Researcher: The binder covers a surface of strands and loops on a bacterial DUF3850 domain-containing protein, where acidic, basic and hydrophobic side chains lie close together.

The target is: MRTDFYEADEFTGSKGQHYATIDSDYRWEKGDEVWLDTAQGRFKLRVTWVVVNVATDGTVTRELLGLRV

The starting antibody Fv is: VH: EVQLVESGGGLVQPGGSLRLSCAASGFTPGIRYMSWVRQAPGKGLEWVATINLNTGSTYYLDSVKGRFTISRDSSKNTLYLQMNSLRAEDTAVYYCAPSLNARFVYWGQGTLVTVSS VL: DIQMTQSPSSLSASVGDRVTITCKASQNNNSFVAWYQQKPGKAPKTLIYLDDLLETGVPSRFSGSGSGTDFTLTISSLQPEDFATYFCLQAYGGRYTFGQGTKVEIK

Predicted complex (target, then binder):
Amino acid sequence: MRTDFYEADEFTGSKGQHYATIDSDYRWEKGDEVWLDTAQGRFKLRVTWVVVNVATDGTVTRELLGLRV
Amino acid sequence: EVQLVESGGGLVQPGGSLRLSCAASGFTPGIRYMSWVRQAPGKGLEWVATINLNTGSTYYLDSVKGRFTISRDSSKNTLYLQMNSLRAEDTAVYYCAPSLNARFVYWGQGTLVTVSS
Amino acid sequence: DIQMTQSPSSLSASVGDRVTITCKASQNNNSFVAWYQQKPGKAPKTLIYLDDLLETGVPSRFSGSGSGTDFTLTISSLQPEDFATYFCLQAYGGRYTFGQGTKVEIK
Repeated sequence: MRTDFYEADEFTGSKGQHYATIDSDYRWEKGDEVWLDTAQGRFKLRVTWVVVNVATDGTVTRELLGLRV
Repeated sequence: EVQLVESGGGLVQPGGSLRLSCAASGFTPGIRYMSWVRQAPGKGLEWVATINLNTGSTYYLDSVKGRFTISRDSSKNTLYLQMNSLRAEDTAVYYCAPSLNARFVYWGQGTLVTVSS
Repeated sequence: DIQMTQSPSSLSASVGDRVTITCKASQNNNSFVAWYQQKPGKAPKTLIYLDDLLETGVPSRFSGSGSGTDFTLTISSLQPEDFATYFCLQAYGGRYTFGQGTKVEIK
């Protein structure tokens, strides 16, 4: 499934900067840590939110929000 | 080295005003928020106000909304809390504190505000 | 609005004891908790942030855990310098909310 990684705002919880898009079925949970290798550098993201989107055609995607650690 | 120095506290009558200042230096990269946190004598910690250093957005404890104004002067690296219509329950030590990764990462020594007849 | 309820309000313990302090959030925001130590006349000091990350310079006898609405600070072997008041903190929705504090006293 399409998986998008975003910065979480540490105070509001809102979705911030987009970091990456991958195709993966790996099950991330709050507190998991992910190393991201991006054009802007390599950093570790601690997952806060996992948001699953289900489209009317049955397509499933998700958004992973996190904080750089 | 990060340094935070609060000032402007004092004794004031109910209904009075004070302006608190926090002189800040040496911040690490990535700090987007600065806050005022207070502690009444012998009591717990209570968040008062926060400003987003990038957008200027402000957030307040409900009981101070409309009476207190958080602001900052980026040219002087100084955070302010304008406190109007002060009440006895506003008596506390006031700390300024930047946050990183959802915690107040540094704390000043605090400045005492006493609101009393 | 988030409310953070700390338990216990106070406790008495001996050096070497295992001490557990809990915080309960009034709703599951899926947000992290931080823990603070405060000694009389001093500003608070961060112990734990993001539920379980140890702040730089904090001894490893301090640990944090939690999920959902329930969060825990543990001191594995209480030391004389650990007699203090402890606070939890959560941030979400444009608010910071502290627990009411837990005073840890010598028995």

Modeller: Every structure here, and every gain, loss or tie, is a computational estimate rather than a measurement. H: and L: mark the heavy and light chains, each numbered sequentially, and target residues have no prefix. Each step is compared with the template, the best design so far.

Researcher: H:Ala102 in CDR-H3 only grazes Glu10. Should I prioritize H:Ala102→Gln?

Modeller: Yes, predicted binding rises, and this becomes the template. Glutamine hydrogen-bonds with Glu10, including its backbone, and rests against Leu67. Its length and polar tip probably bridge a gap that alanine leaves open.

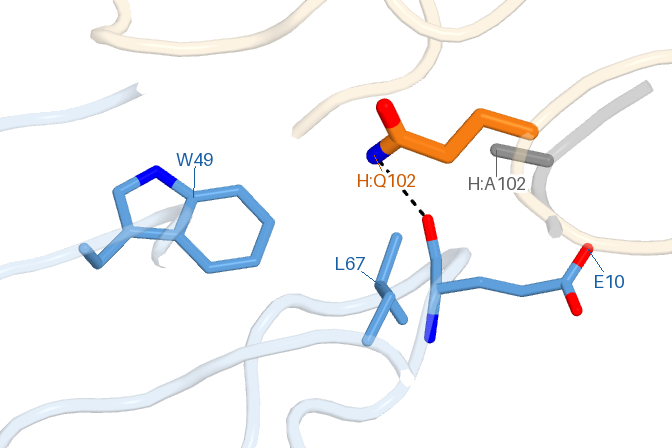
H:Ala102→Gln beside Glu10, Trp49 and Leu67, with the old side chain gray, the new one orange and target residues blue. Dashes in these pictures mark polar contacts in a single prediction; the text goes by what most predictions agree on, which may be fewer bonds.

Researcher: L:Leu50 in CDR-L2 lies against Arg46 and has a backbone hydrogen bond with it. Does L:Leu50→Glu tighten or loosen the complex?

Modeller: It loosens the modelled complex, although glutamate keeps both contacts and adds a salt bridge to Arg46. The cost of burying a charge next to L:Asp51 and L:Asp52 may outweigh that bridge.

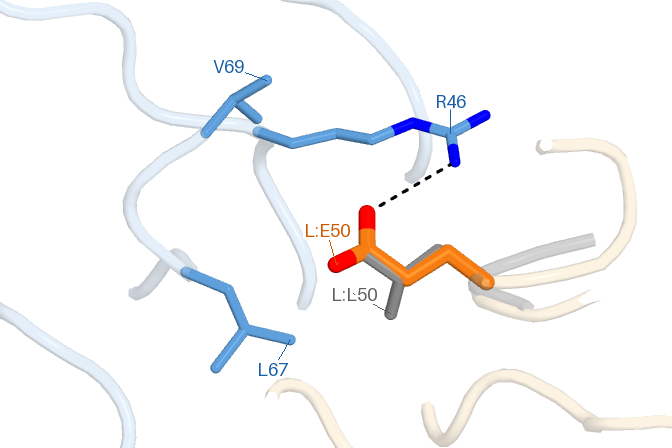
L:Leu50→Glu with Arg46, Leu67 and Val69.

Researcher: L:Asn30 has a backbone hydrogen bond with Trp49, and L:Gly93 skims Phe11 and Thr12. How would you classify L:Asn30→Leu with L:Gly93→Asp?

Modeller: Neutral for predicted affinity, so the template stays. Leucine keeps the Trp49 bond, and aspartate forms a backbone-to-backbone bond with Phe11. Neither new side chain appears to add much.

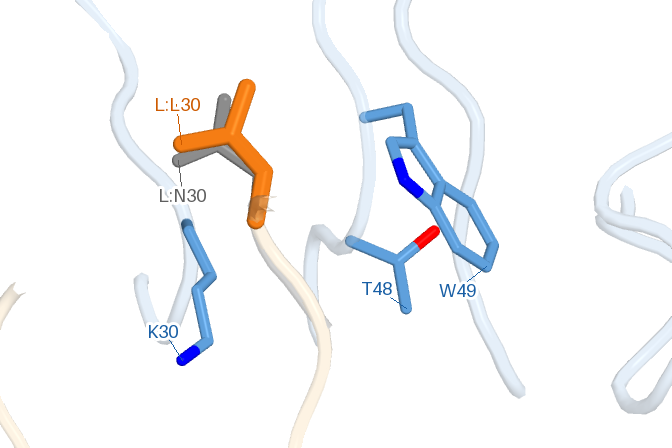
L:Asn30→Leu with Lys30, Thr48 and Trp49.

Researcher: H:Asn101 hydrogen-bonds to the Arg68 backbone and, through its own backbone, to Glu10. Is H:Asn101→Leu worth prioritizing?

Modeller: Not particularly; predicted binding is about the same. Leucine trades the Arg68 bond for contact with Leu67 and Val69, while H:Ser99 loses its bond to Glu10. The hydrophobic gains and polar losses may cancel.

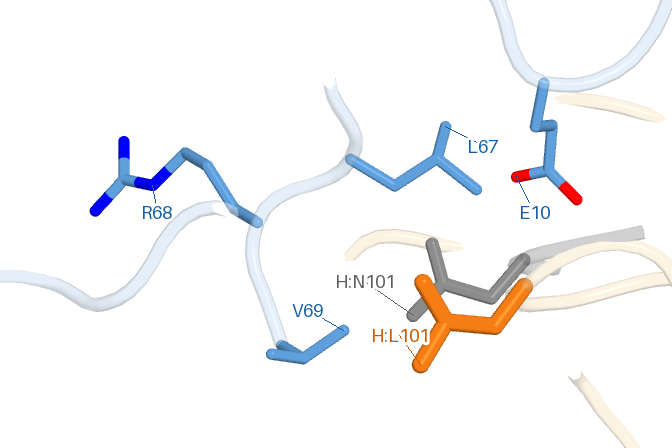
H:Asn101→Leu with Glu10, Leu67, Arg68 and Val69.

Researcher: L:Asp51 forms a salt bridge with Lys30, and L:Asp52 with Arg46. Do L:Asp51→Asn and L:Asp52→Thr tighten or loosen things?

Modeller: They loosen the modelled complex sharply. Asparagine finds no lasting contact, and threonine keeps only a hydrogen bond to Arg46. This basic patch seems to need negative charge opposite it, though the paired change hides which aspartate matters more.

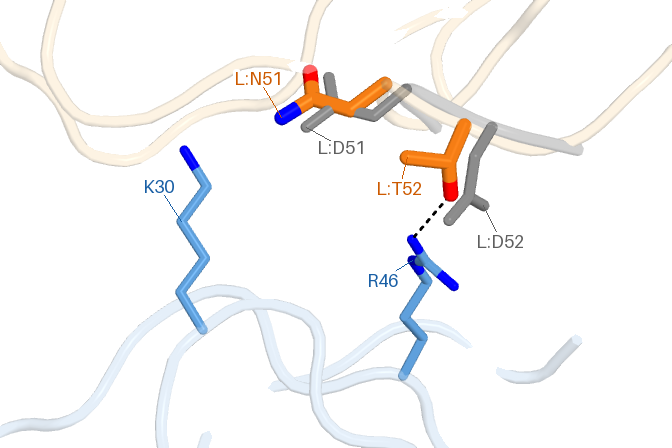
L:Asp51→Asn and L:Asp52→Thr with Lys30 and Arg46.

Researcher: L:Arg95 in CDR-L3 makes only glancing contact with Phe11. Is L:Arg95→Gln enhancing, neutral or detrimental?

Modeller: Neutral, in the prediction. Glutamine is just as peripheral, which suggests the charge here matters little.

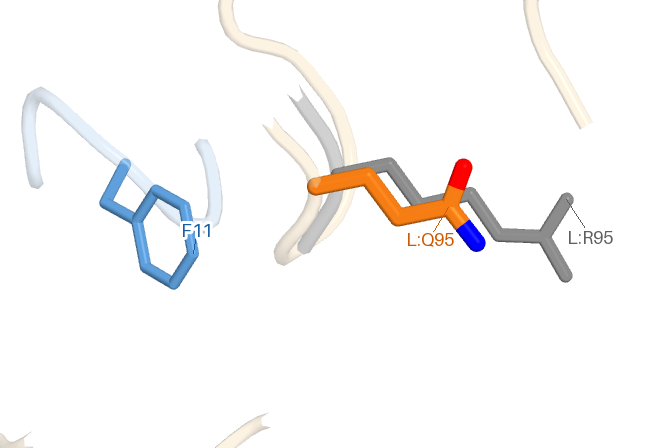
L:Arg95→Gln with Phe11.

Researcher: The template still has L:Gly93 skimming Phe11 and Thr12. Should I prioritize L:Gly93→Asp alone?

Modeller: There is no particular reason to, as computed binding hardly moves. The backbone bond with Phe11 appears again, while H:Arg32 loses a salt bridge to Glu7. An extra hydrogen bond need not bring a net gain.

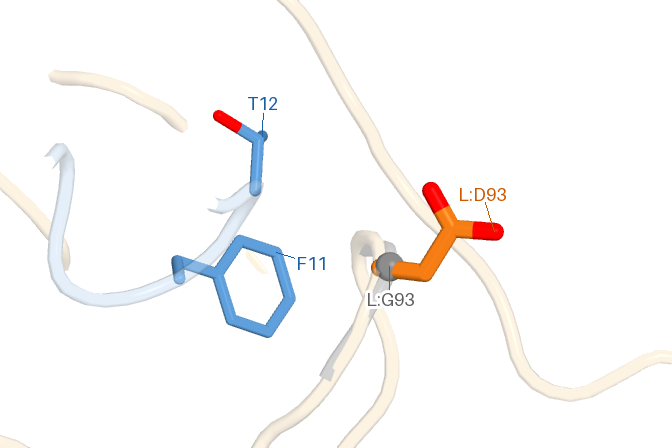
L:Gly93→Asp with Phe11 and Thr12.

Researcher: H:Tyr33 in CDR-H1 hydrogen-bonds to Asp9 and lies against Asp9, Glu10 and Phe11. L:Ser31 has a backbone bond with Lys30. What do H:Tyr33→Glu and L:Ser31→Asp do to the complex?

Modeller: They make it much looser in the model. Glutamate still touches Phe11 but puts negative charge beside Asp9 and Glu10, and H:Gln102 loses a backbone bond with Glu10. Aspartate keeps the Lys30 bond and meets Trp49. Repulsion and the missing ring are the likeliest causes, though neither substitution is isolated.

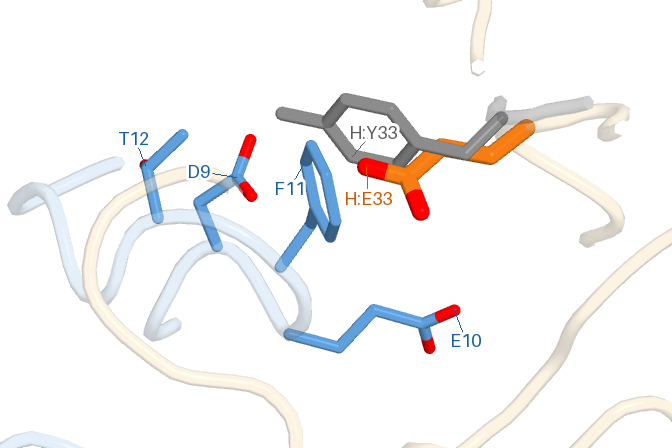
H:Tyr33→Glu with Asp9, Glu10, Phe11 and Thr12.

Researcher: Take that same tyrosine, with its Asp9 bond and ring contacts. How do you classify H:Tyr33→Phe?

Modeller: Detrimental to predicted affinity. The ring still meets all three residues, but the hydrogen bond to Asp9 is gone. That points to the hydroxyl as a contributor in its own right.

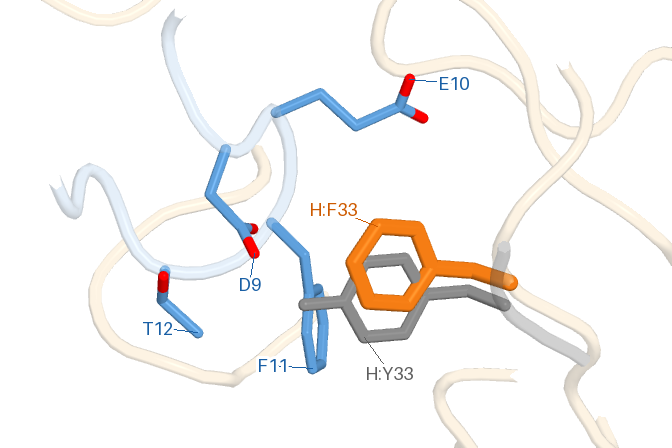
H:Tyr33→Phe with Asp9, Glu10, Phe11 and Thr12.

Researcher: L:Leu50 still sits against Arg46, and L:Ala91 brushes Glu10. Should I prioritize L:Leu50→Met with L:Ala91→Pro?

Modeller: Yes, binding is expected to rise, and both enter the template. Methionine keeps the backbone bond with Arg46 and reaches Leu67 and Val69, while proline lightly touches Glu10 and Phe11. Nearby, L:Asn30 settles against Trp49 and L:Phe32 against Leu67, but L:Asp51 loses its Lys30 salt bridge. Better hydrophobic packing is a plausible reason, with the credit belonging to the pair.

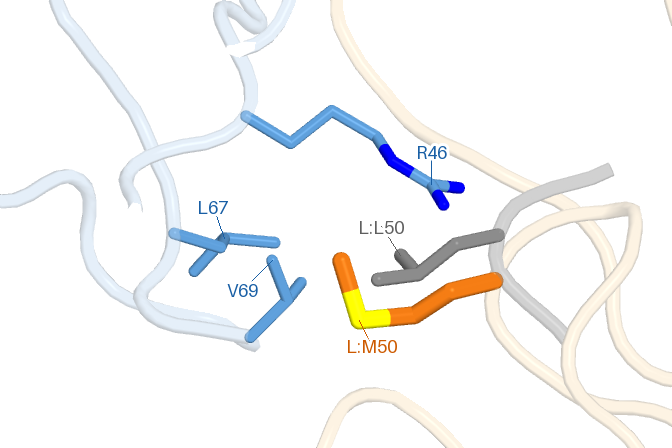
L:Leu50→Met with Arg46, Leu67 and Val69.

Researcher: L:Asn29 in CDR-L1 now has a backbone hydrogen bond with Lys30. Does L:Asn29→Thr tighten or loosen the complex?

Modeller: It tightens the modelled complex and is carried forward. Threonine keeps the same bond, while L:Phe32 loses Leu67 and L:Met50 loses Val69. The contacts don't explain this gain.

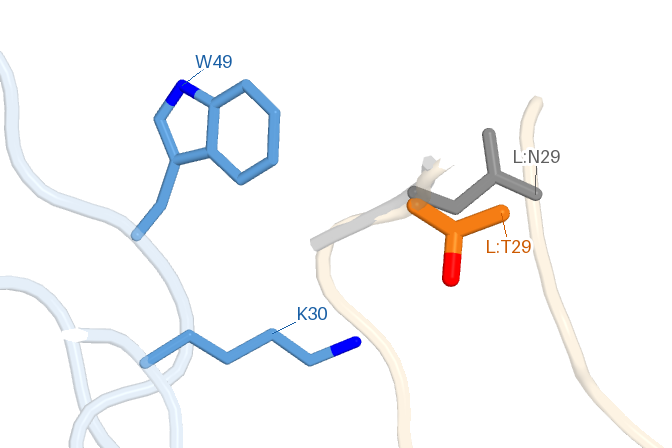
L:Asn29→Thr with Lys30 and Trp49.

Researcher: H:Leu100 in CDR-H3 hardly reaches Glu10. How would you classify H:Leu100→His?

Modeller: Neutral, by the computation, so leucine stays. Histidine also only grazes Glu10, and H:Arg32 loses a salt bridge to Asp9. The position seems too marginal to matter much.

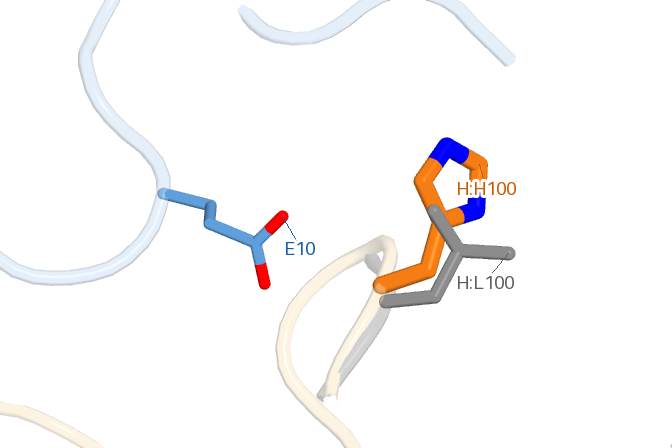
H:Leu100→His with Glu10.

Researcher: That leucine remains at Glu10's edge, while L:Phe32 nestles among Lys30, Gly31, Arg46 and Thr48. Should I prioritize H:Leu100→Gln with L:Phe32→Trp?

Modeller: No, predicted binding falls. Glutamine stays marginal, while tryptophan keeps those neighbors and adds a hydrogen bond to Thr48. The larger ring may fit less comfortably, but the contacts show no clear cause, and either substitution could contribute.

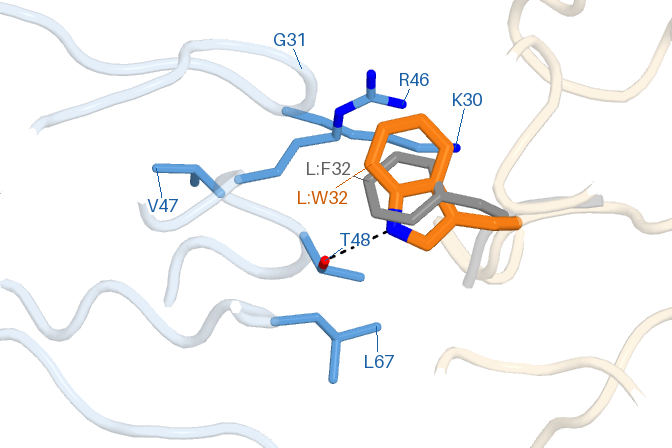
L:Phe32→Trp with Lys30, Gly31, Arg46, Val47, Thr48 and Leu67.

Researcher: With L:Phe32 in that same niche, does L:Phe32→Arg tighten or loosen the complex?

Modeller: It loosens it greatly in the model. Arginine hydrogen-bonds to Thr48 and the Val47 backbone, but leaves Gly31 and brings positive charge close to Arg46. H:Asn101 and H:Gln102 also lose bonds with Arg68 and Glu10, respectively. Repulsion and loss of the ring probably outweigh the new bonds.

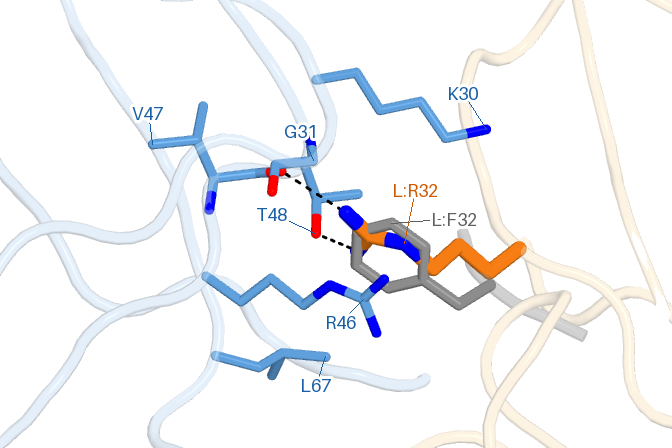
L:Phe32→Arg with Lys30, Gly31, Arg46, Val47, Thr48 and Leu67.

Researcher: L:Ser31 has its backbone bond with Lys30, and L:Tyr96 in CDR-L3 presses against Phe11. How do you classify L:Ser31→Thr with L:Tyr96→Ser?

Modeller: Detrimental, as predicted. Threonine keeps the Lys30 bond, but serine scarcely reaches Phe11. H:Trp47 now contacts Phe11, and H:Arg32 loses its Asp9 salt bridge. Losing the tyrosine ring is the likelier cause, though it isn't tested alone.

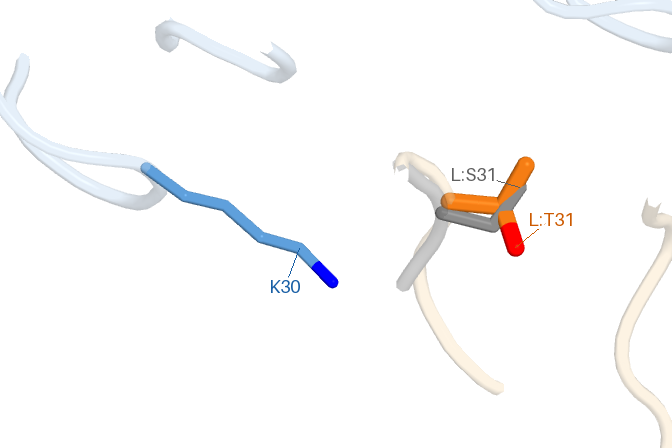
L:Ser31→Thr with Lys30.

Researcher: Which design comes out best overall?

Modeller: The template carrying H:Ala102→Gln, L:Leu50→Met, L:Ala91→Pro and L:Asn29→Thr. It is predicted to bind far better than the start, with a confidently modelled interface.

Its sequence is: VH: EVQLVESGGGLVQPGGSLRLSCAASGFTPGIRYMSWVRQAPGKGLEWVATINLNTGSTYYLDSVKGRFTISRDSSKNTLYLQMNSLRAEDTAVYYCAPSLNQRFVYWGQGTLVTVSS VL: DIQMTQSPSSLSASVGDRVTITCKASQNTNSFVAWYQQKPGKAPKTLIYMDDLLETGVPSRFSGSGSGTDFTLTISSLQPEDFATYFCLQPYGGRYTFGQGTKVEIK

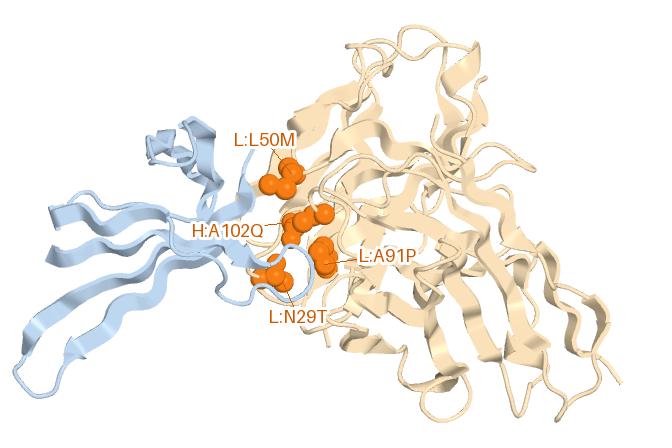
The whole final complex, with the target pale blue, the binder pale orange and side chains that differ from the start as orange spheres.

Researcher: What does this target want from a binder?

Modeller: Along Asp9, Glu10 and Phe11, the predictions favor hydrogen-bond donors and rings: H:Tyr33 with its hydroxyl, H:Gln102 reaching Glu10, and probably L:Tyr96 against Phe11. Around Arg46, they favor the compact, uncharged ring of L:Phe32, hydrophobic L:Met50 together with L:Pro91, and negative charge at L:51 and L:52, of which L:Asp52 retains its salt bridge. Threonine is preferred at L:29, for unclear reasons. The substitutions at H:100, H:101, L:93 and L:95 make little difference alone.

The predictions argue against an acid facing Asp9 and Glu10, a positive charge beside Arg46, and removing both CDR-L2 aspartates. They also disfavor giving up a hydrophobic side chain at L:32 or L:50 just to gain a hydrogen bond or salt bridge.